# Minibinder design review: a gammaproteobacterial NTP-binding protein

The target is an NTP-binding protein from Gammaproteobacteria.

Target sequence: MTKRPERAPRTIALRGDLTAREVPGRYAESLAWRRANALPVAVDLAGVGRTDSSVLALLLEWQAWAHASGTAIEFHNPPAALKTFASLSAASPLLGWPEDTPASQG

Starting binder: MTEEEKRKADNAVVMKLAPRLVKFLEIVYPKKIDESIKKKIKEFNDFAYSKLAEGVSDDDVDEAFIMLADIMRSIKNN

The two are predicted to dock like this:
């Protein structure tokens, strides 16, 4: 059995459009993480352009892999549209994003 | 091989992720999933797996995400 290498904190950055057209490629690339038992610690979304709701399925699949391994992935800098999709669903807490609420006292 | 065949293969990947997302929600929010939501999940899973067996069109992906959004909203509000 190969000993798992010491996990360096690794942040991956996604750049460009991330829609149903790009999701399959990103998913296929991510299977190497699963095979190596080397999930990223964080995913940076600051460079993402156009996005759609199918991205939630990709990000939550990655989080499900992390959950099964007893860990979690941080998802940083989501585009506003994606935060909105997540806030209208049960996905926001699973991605570490605050719920959209009117006024902090409200 | 063709652009159409590649598009359907891509759609199949996206379609497969949706039932997995629902399974994850059942694991992390078990108390929020009542019998009404379970029925929606069954209908969604039946739809998704039927289309995966036959070939997944762009319209099928759109329908799947409409159904998924309804399920996720129902869980959030329950």

Every structure and binding effect here is a model's prediction, plausible perhaps, but never measured.

## Helix 1 and the target's Leu60–His67 surface

The first variant is Arg7Trp+Phe24Val+Leu25Gly. The binder's Arg7 sits near the like-charged target Arg21, Phe24 lies against target Leu60, Gln63, Ala64, His67 and Leu94, and Leu25 grazes Leu94. The calculation strongly disfavors the set and finds no reliable pose. Valine probably cannot cover the ring's footprint, and glycine may loosen the helix.

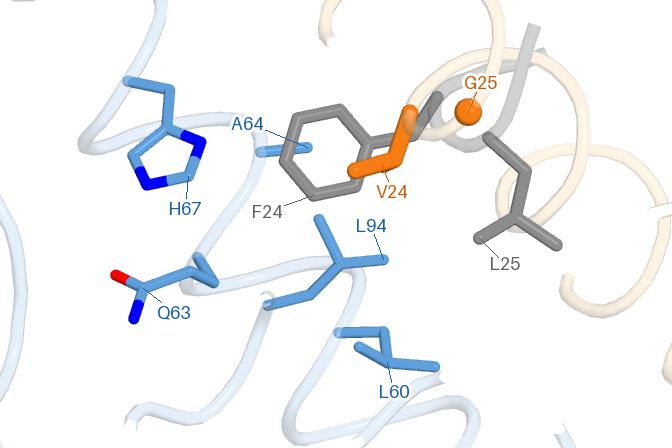
Phe24Val+Leu25Gly by target Leu60, Gln63, Ala64, His67 and Leu94, with old side chains gray, new ones orange and target residues blue. Throughout, dashed lines are the polar contacts of just the one model drawn; the discussion ignores those that don't recur across predictions.

Phe24Leu+Met72Ile+Lys76Arg pairs that ring with helix 3, where Met72 touches target Ser89 and Ala91, and Lys76 meets Ser89, Ala90, the Ser87 backbone and Glu99. Computed binding falls sharply. Leu24 loses target Gln63 and Leu94, Ile72 shifts toward Ala90, and Arg76 keeps the Glu99 salt bridge but hydrogen-bonds to Ala90 instead of Ser87. Reduced coverage at position 24 is one likely cost.

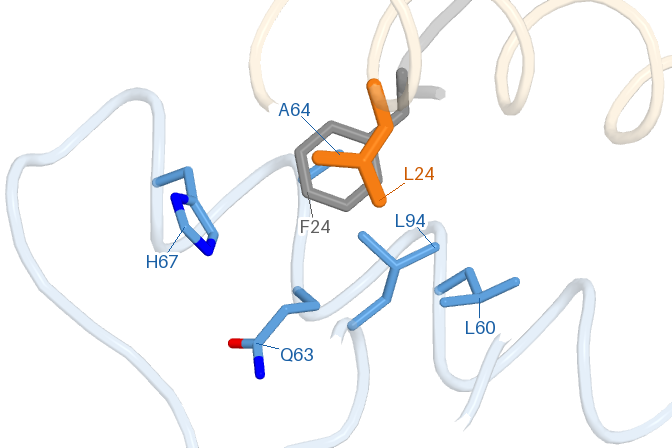
Phe24Leu by target Leu60, Gln63, Ala64, His67 and Leu94.

In Val13Ile+Arg20Lys+Phe24Ile, the ring changes along with Val13, which touches target Pro24 and Tyr27, and Arg20, which hydrogen-bonds to Tyr27 and pairs with Glu61. This is predicted to be very harmful, and no dependable pose emerges. Conservative-looking replacements may still miss the original shapes: lysine keeps the charge but lacks arginine's broad hydrogen-bonding head.

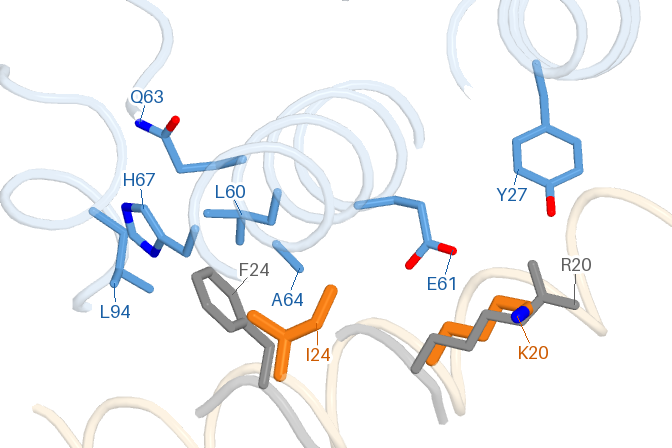
Phe24Ile+Arg20Lys by target Tyr27, Leu60, Glu61, Ala64 and His67.

Leu21Ala+Lys23Arg+Gly55Asp replaces a leucine resting on target Ala57 and Leu60, plus two residues without steady target contact. It is predicted to strengthen binding and becomes the working design. Ala21 keeps both partners, Arg23 and Asp55 stay off the interface, and the binder's Lys76 gains target Leu88. A smaller side chain may let helix 1 settle more comfortably, though no replacement is isolated.

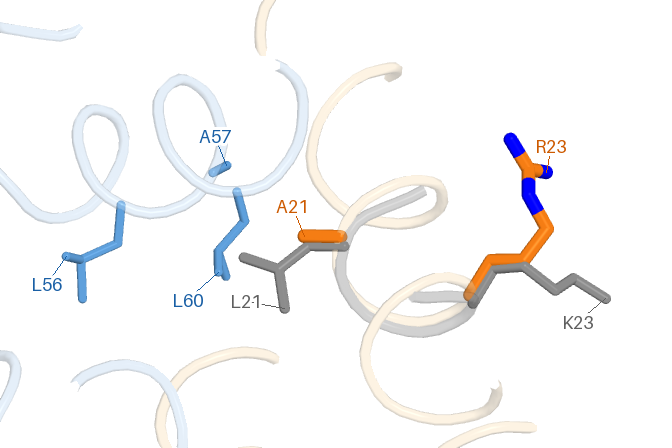
Leu21Ala+Lys23Arg with target Leu56, Ala57 and Leu60.

## The Pro24, Ala57 and Leu94 patches of the target

Asp10Trp+Val14Leu+Leu17Met alters one face of helix 1. Asp10 touches target Pro24, Val14 touches Ala20 and Pro24, and Leu17 meets Tyr27, Leu58 and Glu61. The calculation heavily disfavors it, leaving the pose uncertain. The larger side chains at 10 and 14 may crowd the target's Pro24.

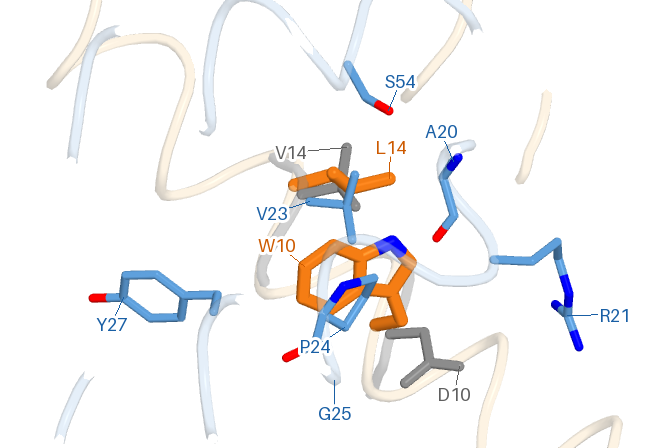
Asp10Trp+Val14Leu, overlaid on the working design's pose, by target Ala20, Arg21, Val23 and Pro24.

On helix 3, Phe65His+Ala69Ile+Met72Val changes residues touching, respectively, target Ser53, Ser54 and Ala57; Phe85; and Ser89. Computed binding is about unchanged, and the working design stays. His65 retains only target Ser53, Ile69 still meets Phe85, and Val72 keeps Ser89 and a backbone hydrogen bond to Ala90. This face seems tolerant, although gains and losses could cancel.

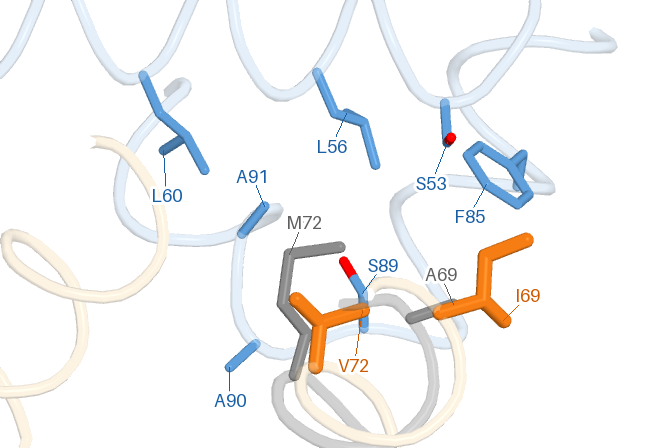
Met72Val+Ala69Ile by target Phe85, Ser89, Ala90 and Ala91.

Val13Lys+Ala18Arg+Phe65Asp puts charges at Val13, near target Pro24, at Ala18, which brushes target Ala57, and at Phe65, which covers Ser53, Ser54 and Ala57. It is expected to hurt badly, and the model cannot place the binder reliably. Burying charges without partners is a plausible cause.

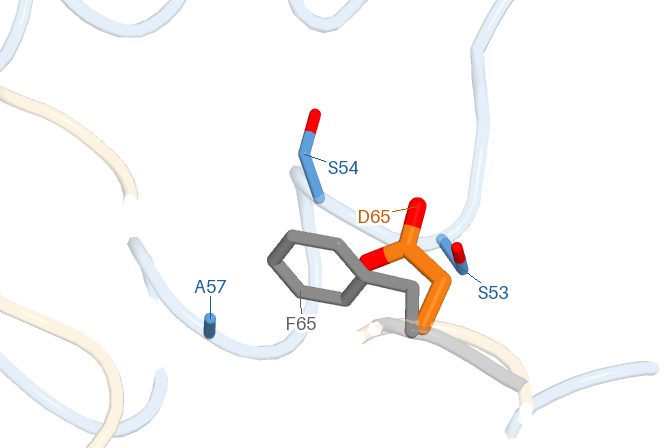
Phe65Asp, overlaid on the working design's pose, by target Ser53, Ser54 and Ala57.

Ala18Leu+Phe24Glu+Leu25Arg revisits Ala18, the ring over target Leu60 and His67, and Leu25, which skims target Ala90 and Leu94. Computed binding drops steeply. The pose shifts: Leu18 reaches target Ala57, but Glu24 holds only Ala64, and Arg25 makes just glancing contacts. A carboxylate probably suits this largely nonpolar patch poorly.

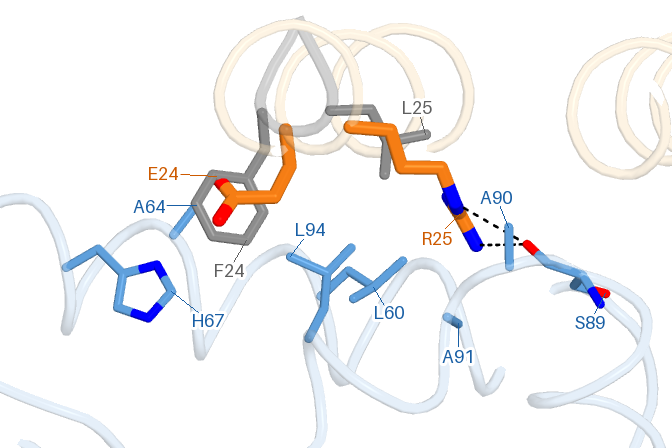
Phe24Glu+Leu25Arg by target Leu60, Ala64, His67, Ala90 and Leu94.

## The target's Ala90 loop and His67 edge

Tyr29Leu+Met72Asn changes two neighbors of target Ala90. Tyr29 touches it and Leu94 and hydrogen-bonds to its backbone, while Met72 lies on Ser89. The pair is predicted to weaken binding greatly. Leu29 has no steady contact, whereas Asn72 hydrogen-bonds to the target's Ser89 backbone. That bond apparently cannot offset losing tyrosine's reach and hydroxyl, or asparagine's polarity is itself costly.

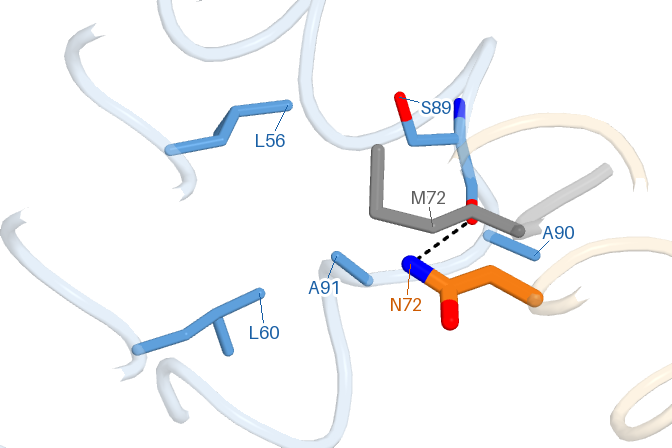
Met72Asn by target Ser89, Ala90 and Ala91.

Ile27Ala+Glu54Asn involves Ile27, which just brushes target His67, and Glu54, a loop residue off the interface. The calculation finds it harmless but no improvement, so it is not kept. Neither new residue holds a target contact, consistent with both positions being peripheral.

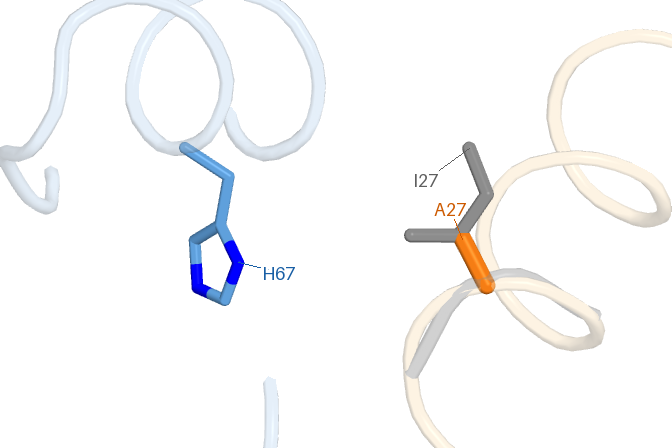
Ile27Ala by target His67.

Leu17Asn+Met72Phe+Arg73Ala replaces the leucine against target Tyr27, Leu58 and Glu61, the methionine on Ser89, and an arginine grazing Leu88 and Ser89. It is predicted to be severely harmful, with no trustworthy pose. Asparagine may strip away needed nonpolar contact, but the helix 3 replacements could share the blame.

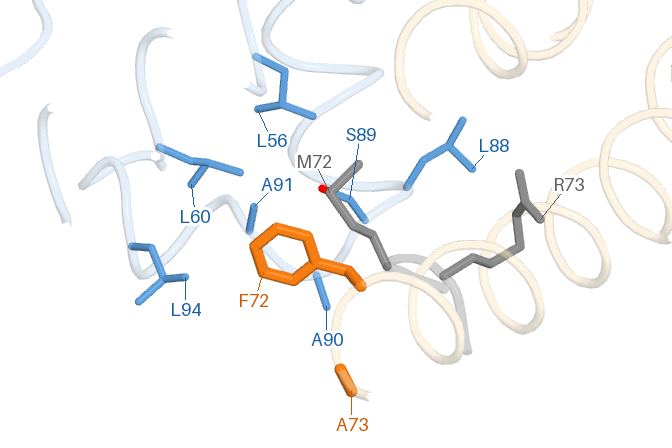
Met72Phe+Arg73Ala by target Leu60, Leu88, Ser89, Ala90 and Ala91.

## Helix 1 from the target's Arg21 to Glu61

Arg7Ile+Pro19Leu replaces the binder arginine lying against target Arg21 and a helix 1 proline with no steady target contact. Computed binding goes up, and this becomes the working design. Ile7 still touches Arg21, which now forms a salt bridge with the binder's Asp10, while Leu19 stays off the interface. Relieving charge repulsion and removing a helix-straining proline could each contribute.

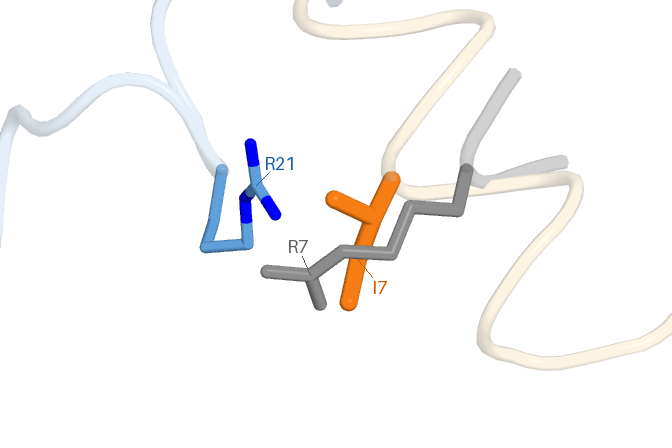
Arg7Ile by target Arg21.

Val13Ala+Phe24Leu trims the valine on target Pro24 and the ring on Leu60, Gln63, Ala64 and His67. The calculation disfavors it. Ala13 keeps Pro24, but Leu24 loses Gln63 and His67, suggesting again that leucine covers too little.

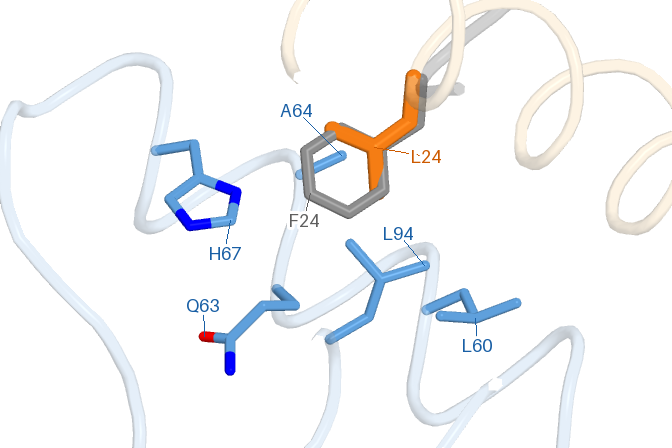
Phe24Leu with target Leu60, Gln63, Ala64, His67 and Leu94.

Val14Phe+Arg20Asp+Phe24Asn changes the same ring, Val14 against target Ala20, Pro24 and Ser54, and Arg20, which pairs with target Glu61 near Arg34. It is expected to hurt considerably and yields no settled pose. Aspartate would face a like charge at Glu61, Phe14 may be too bulky, and Asn24 is small and polar.

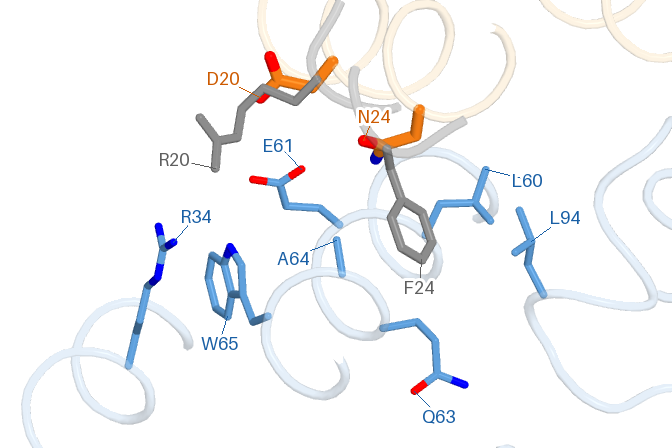
Phe24Asn+Arg20Asp by target Arg34, Leu60, Glu61, Gln63 and Ala64.

Asp10Met+Arg20His+Arg73Asp replaces the salt-bridge partners of target Arg21 and Glu61, along with Arg73, now hydrogen-bonded to the target's Leu88 backbone. The calculation strongly disfavors it, and the binder's placement becomes unreliable. The new side chains probably cannot reproduce those polar links.

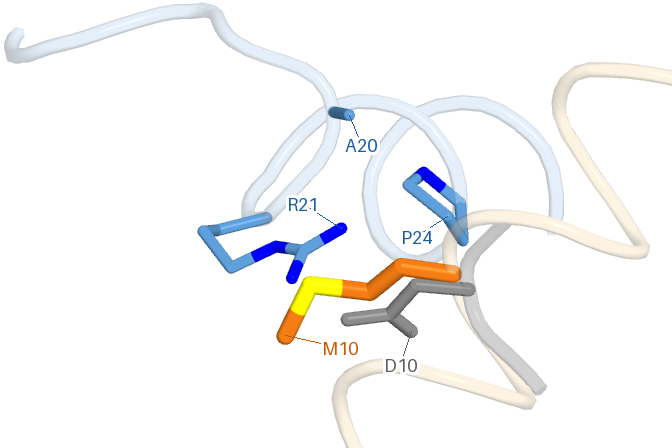
Asp10Met, overlaid on the working design's pose, by target Ala20, Arg21 and Pro24.

Arg20Ser+Met72Phe changes the partner of target Glu61 and the methionine on Ser89 and Ala91. Computed binding goes down. Ser20 hardly reaches Glu61, while Phe72 adds target Leu60 and a backbone hydrogen bond to Ala90. The lost salt bridge may outweigh that extra contact, though phenylalanine is never tested alone.

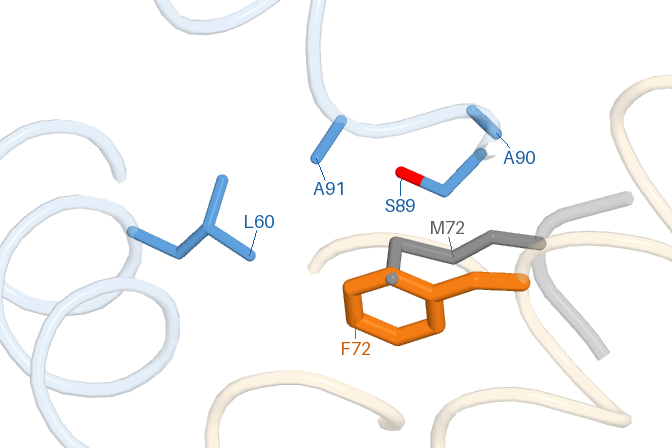
Met72Phe by target Leu60, Ser89, Ala90 and Ala91.

## What this target wants

The best design carries Arg7Ile+Pro19Leu+Leu21Ala+Lys23Arg+Gly55Asp. It is predicted to bind far more strongly than the start, with a confidently modelled interface.

Final binder: MTEEEKIKADNAVVMKLALRAVRFLEIVYPKKIDESIKKKIKEFNDFAYSKLAEDVSDDDVDEAFIMLADIMRSIKNN

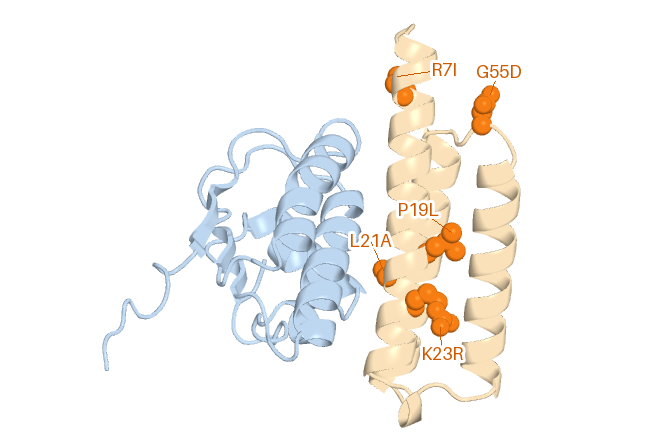
The final complex, with the target pale blue, the binder pale orange and side chains that differ from the start as orange spheres.

Replacements always come in groups, so each preference is an inference. The predictions favor an aromatic ring at binder position 24, spanning target Leu60, Gln63, Ala64 and His67, and arginine at 20, paired with target Glu61. Every variant replacing either is disfavored.

Along helix 1, they favor valines at 13 and 14 around target Pro24, leucine at 17 against Tyr27, and a small residue at 21 by Leu60. Facing target Arg21, they favor an uncharged residue at 7 and aspartate at 10.

Near the target's Ala90 loop, the predictions favor keeping Tyr29, Arg73 and a medium-sized nonpolar residue at 72. Binder positions 27, 54 and 69 look flexible, and 65 tolerates histidine in one combination.

The calculations argue against shrinking Phe24, adding bulk at 10 or 14, placing charges on nonpolar patches, and giving up the salt bridges to target Arg21 and Glu61.